Q: The target is a bacterial endoribonuclease L-PSP: MEQRKPVSSEPNHPTRAEAGPQEVRTEAAPAPVGPYSQGIAAAGPFLFAAGQVGLDPKTGKLAGEDVASQTRQALLNLKAVLEAGGTSLANVVKTTVFLADMKDFAAMNAVYREFFAADPAPARSCVQVAGLPLNALVEIEAVACYR

The starting minibinder is: SMLSKATQKEYDKLSKDEQKQVKKYYKSLKAGAEIDVKNAEKKDGKLSDEQAEKIVMQRAFEAYIMGKQFGLDPEAVDMILLLERDILEKIINR

A: Every structure and binding effect discussed here is a prediction, not a measurement.

Q: What do the binder swaps D36M and M66E do?

A: The design is predicted to bind far more weakly. In the starting binder, helix 2's D36 forms a salt bridge with target R113, and helix 3's M66 rests against target M102 and F105. The swaps remove that charge pair and put a charge at a greasy patch, but no reliable pose emerges to show which matters.

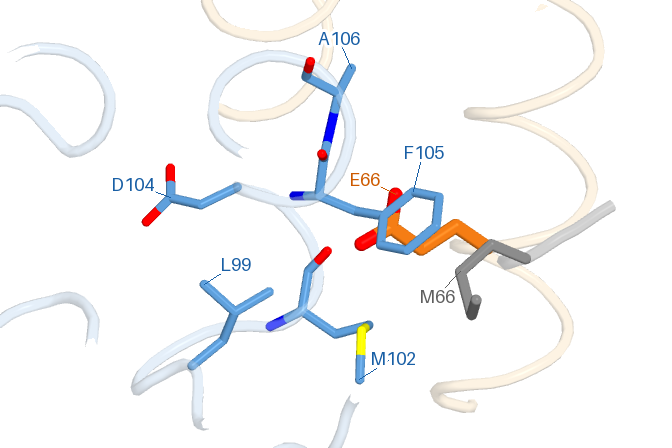
M66E overlaid on the earlier pose near target M102 and F105, with the old side chain gray, the new one orange and target residues blue. In every panel, a dashed line is a polar contact in that particular model; the text goes by what most predictions agree on, which may be fewer bonds.

Q: How about Y25L with A31V?

A: Predicted binding is much weaker, so the start remains the current lead. On helix 2, Y25 lies against target K103 and A31 grazes target A107. One side chain shrinks and the other grows, and their new contacts are uncertain.

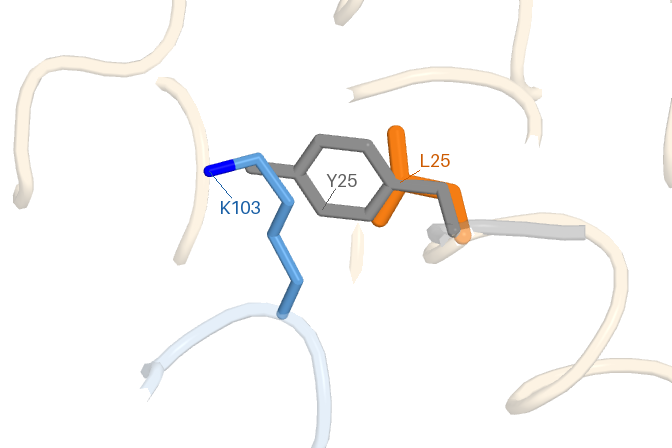
Y25L beside target K103, overlaid on the earlier pose.

Q: And D36M with L72Q?

A: This pair is predicted to bind far more weakly, with no dependable placement. Methionine cannot keep the salt bridge to target R113, while the binder's loop residue L72 has no steady contact to lose. Neither swap is isolated.

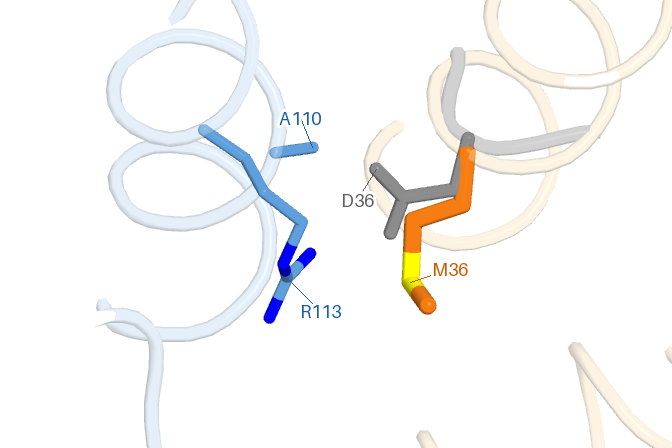
D36M near target A110 and R113, overlaid on the earlier pose.

Q: What happens with A31R and F70Y?

A: The design is predicted to bind more weakly. Binder R31 now packs against target A107, and contacts appear elsewhere, including a hydrogen bond from binder E62 to target N109. However, F70 on helix 3 touches target M102 and Q128, whereas tyrosine keeps only M102. That loss may outweigh the gains.

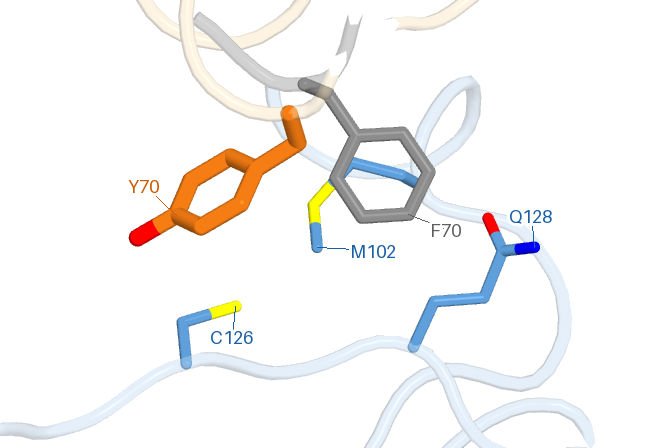
F70Y with target M102, C126 and Q128.

Q: What if D36M and M66E come with G67L?

A: Together they are predicted to bind much more weakly. G67, in the binder's helix 3, has no lasting target contact. Leucine adds bulk beside the new glutamate, but the pose is too uncertain to reveal any crowding.

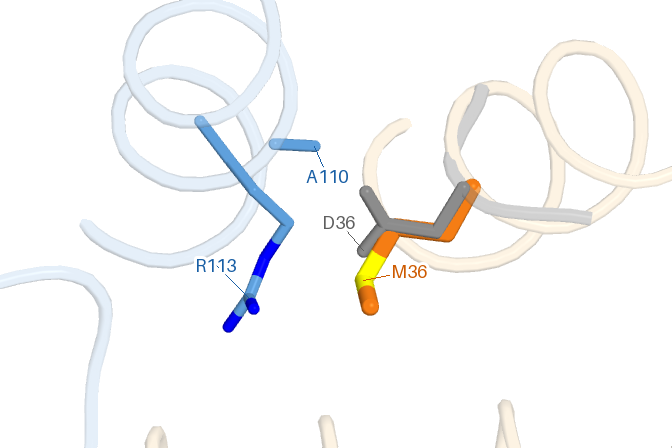
D36M with target A110 and R113.

Q: And G32A with M66E?

A: Far weaker binding is predicted. Helix 2's G32 skims target A106, A107 and A110, while alanine presses on A106. Binder S28 loses its hydrogen bond to the backbone of target D104, and binder E66 still meets target M102 and F105. Even a methyl group may disturb this close fit, though its effect is not isolated.

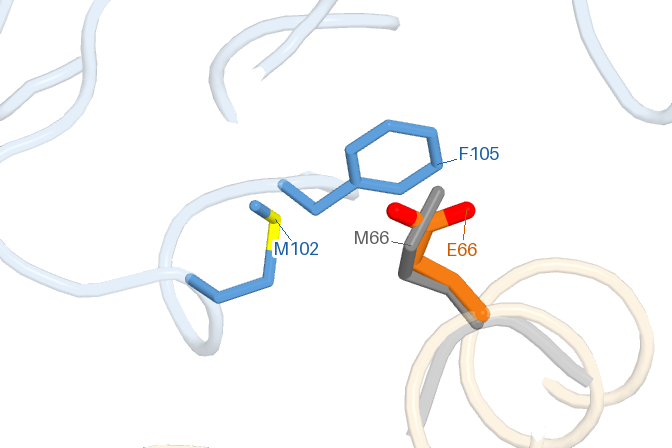
M66E with target M102 and F105.

Q: How do I35Y, D36E and L72E fare?

A: They are predicted to bind far more weakly. Binder I35 and D36 both sit against target A110. Larger side chains may fit poorly there, and the loop also gains a charge, but no trustworthy pose confirms a cause.

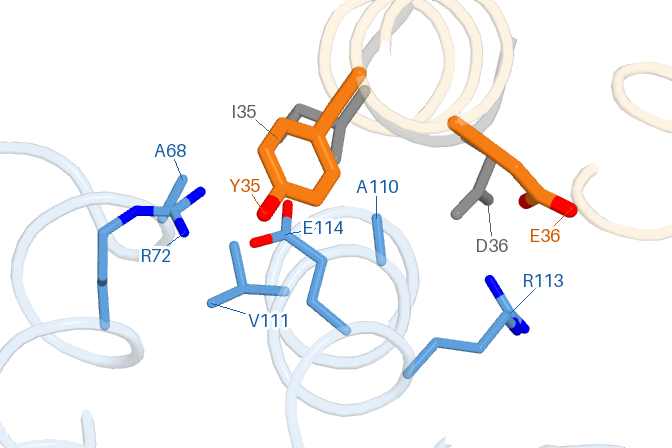
I35Y and D36E near target A110, R113 and E114, overlaid on the earlier pose.

Q: What about K24H, S28H and D73W?

A: The prediction is much weaker binding, with no settled pose. In the current lead, helix 2's K24 pairs with target D101, and the loop's D73 with target K103. Binder S28 hydrogen-bonds to the target backbone at K103, D104, A106 and A107. The swaps probably sacrifice both salt bridges and put a ring where a small hydroxyl fits.

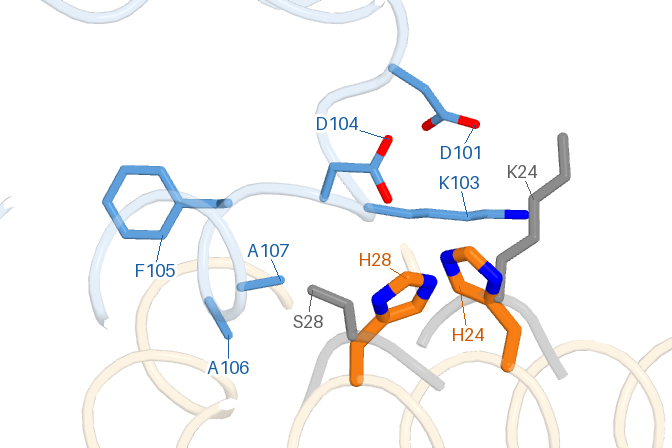
S28H and K24H with target D101, K103, D104 and A107.

Q: And R59L, F70H and D73P?

A: This design is predicted to bind far more weakly and cannot be placed reliably. Replacing helix 3's R59 removes a like charge near target R113, and histidine offers a more polar ring at binder position 70. Proline, however, gives up the salt bridge to target K103 and may distort the loop.

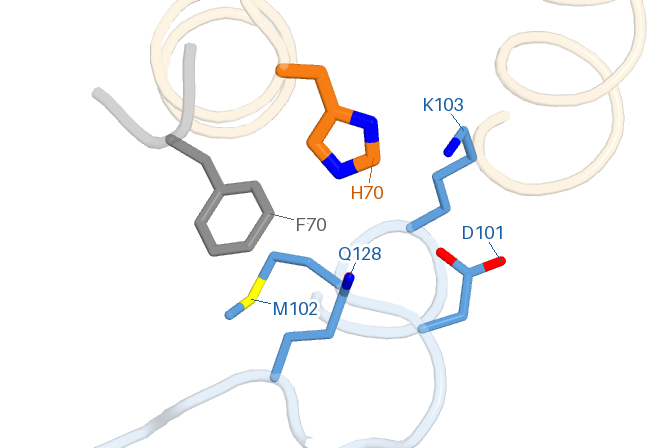
F70H near target M102 and Q128, overlaid on the earlier pose.

Q: What do K24Y and L29V do?

A: Binding is predicted to be much weaker. Tyrosine cannot replace lysine's charge opposite target D101. Binder L29 only brushes target A106, but valine is less suited to a helix. Either could contribute, as the new pose is unresolved.

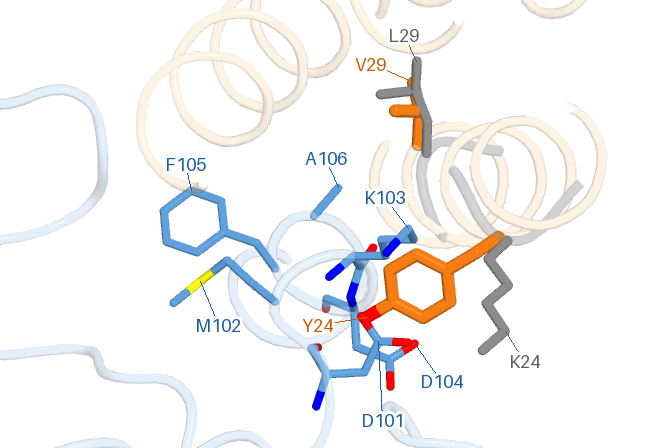
K24Y and L29V near target D101, K103 and A106, overlaid on the earlier pose.

Q: How about L29K with F70M?

A: That pair is predicted to bind far more weakly. It adds a charge near target A106 and trades the ring against target M102 and Q128 for a flexible chain. Without a credible pose, the cause stays open.

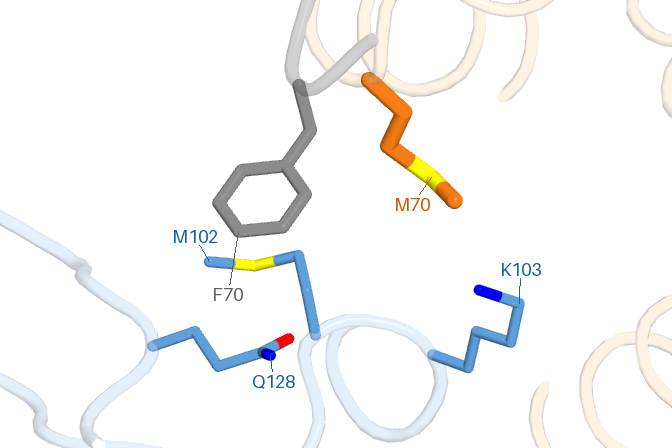
F70M with target M102, K103 and Q128.

Q: And Y25Q with D36H?

A: Much weaker binding is predicted. The binder gives up its ring against target K103 and its negative charge opposite target R113. What the replacements touch is unclear.

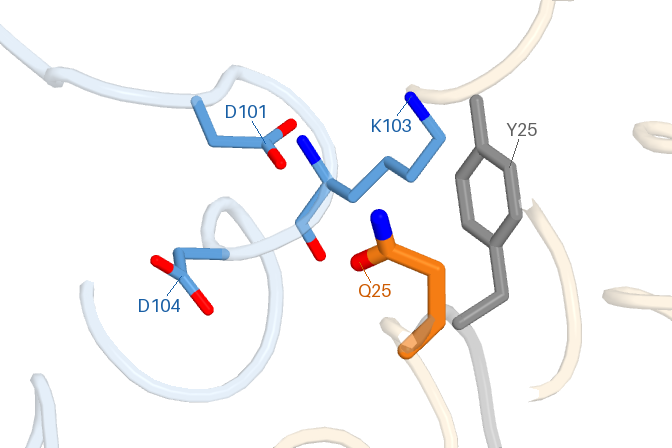
Y25Q near target D101, K103 and D104, overlaid on the earlier pose.

Q: What happens with F70H and L72Q?

A: The design is predicted to bind far more tightly and becomes the current lead, carrying both swaps forward. Binder H70 keeps phenylalanine's packing against target M102 and Q128 and adds a hydrogen bond to Q128. Binder Q72, like leucine, has no steady contact. Elsewhere, binder D73 gains packing against target K103, while S28 loses its bond to target D104's backbone.

A ring that both packs and hydrogen-bonds plausibly suits this site. Still, each swap also appears in an earlier design with much weaker predicted binding, so the combination seems to matter.

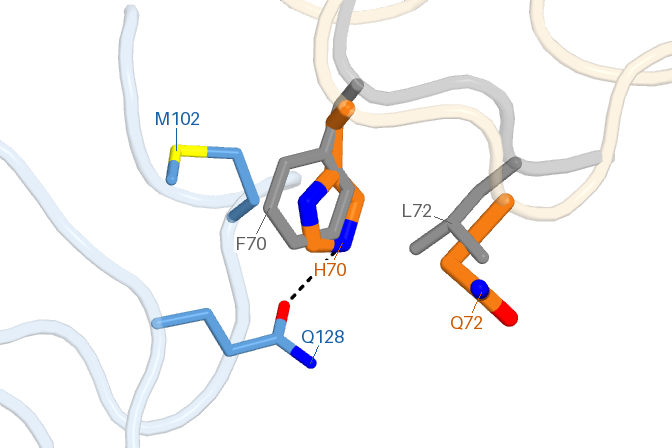
F70H and L72Q with target M102 and Q128.

Q: What about adding A31V, D36M and R59N?

A: This is predicted to bind more tightly, and all three join the current lead. V31 packs against target A107, which alanine only grazes. M36 loses the salt bridge but lies against target A110 and R113. N59 just brushes target A106 and removes the positive charge beside R113, which may make the binder's D36 dispensable. That would fit the earlier D36M designs, which all retain R59.

Binder S28 also gains backbone hydrogen bonds to target D104 and A106, and binder F61 meets target V33, while D73 loses its packing against target K103.

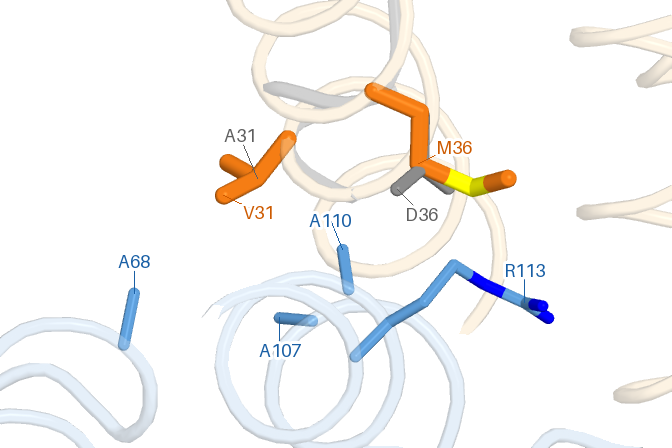
D36M and A31V with target A107, A110 and R113.

Q: How do E62R and A63I fare?

A: They are predicted to bind far more weakly than the current lead. Helix 3's E62 touches target V33 and G34, hydrogen-bonds to N109 and pairs with R113, which arginine would probably repel. Isoleucine may crowd target F105 and A106, which binder A63 skims. No firm pose separates these explanations.

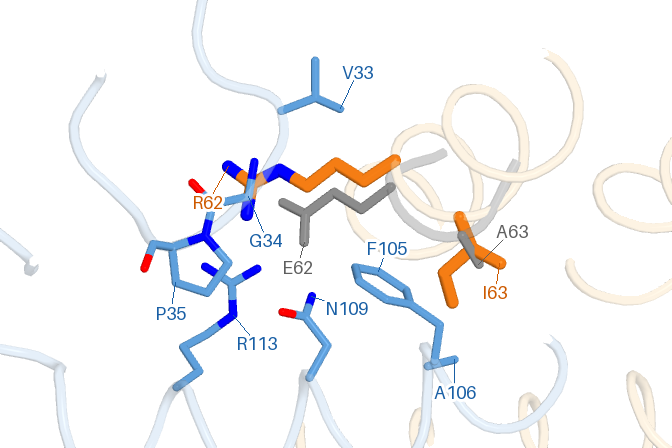
E62R and A63I near target V33, F105, N109 and R113, overlaid on the earlier pose.

Q: And Y25L with M66E?

A: Predicted binding is about the same, so the current lead stays. L25 still lies against target K103, and E66 against target M102 and F105. Both swaps appear tolerable here, so their earlier designs do not establish that tyrosine or methionine is essential.

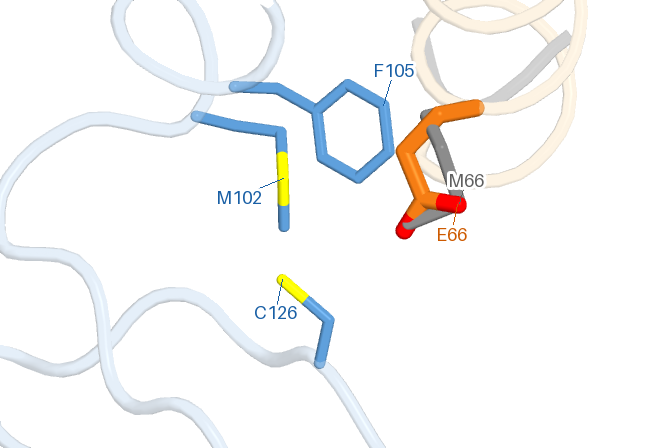
M66E with target M102, F105 and C126.

Q: Which design is best overall?

A: The one with A31V, D36M, R59N, F70H and L72Q, predicted to bind far more tightly than the start: SMLSKATQKEYDKLSKDEQKQVKKYYKSLKVGAEIMVKNAEKKDGKLSDEQAEKIVMQNAFEAYIMGKQHGQDPEAVDMILLLERDILEKIINR

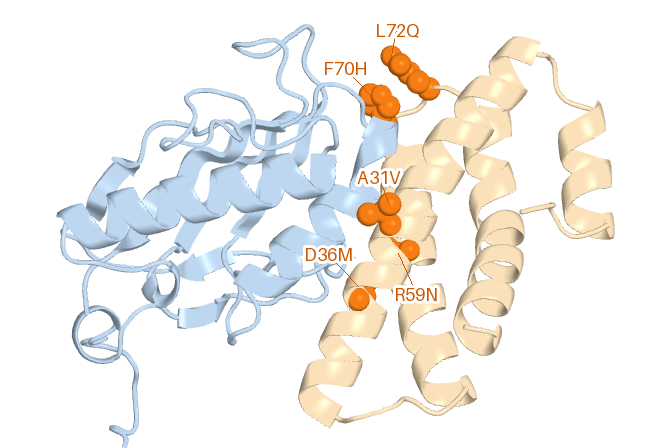
The final complex, with the target pale blue, the binder pale orange and side chains changed from the start as orange spheres.

Q: What does this target want from a binder?

A: On the binder's helix 2, the predictions favor a positive K24 opposite target D101, a small hydrogen-bonding S28 against the target backbone, and a polar N39 by target E114. Nonpolar side chains at 31, 35 and 36 cover target A107, A110 and R113.

On helix 3 and the following loop, they favor a neutral residue at 59, acidic E62 and D73 facing target R113 and K103, and a hydrogen-bonding ring at 70 against target M102 and Q128. Binder positions 25 and 66 supply packing but allow some variety.

The predictions argue against reversing the charge at 62, dropping the salt bridges at 24 or 73, adding bulk at 28, 32, 35 or 63, and replacing D36 while R59 remains. Because every design combines swaps, these preferences are inferences about groups of changes.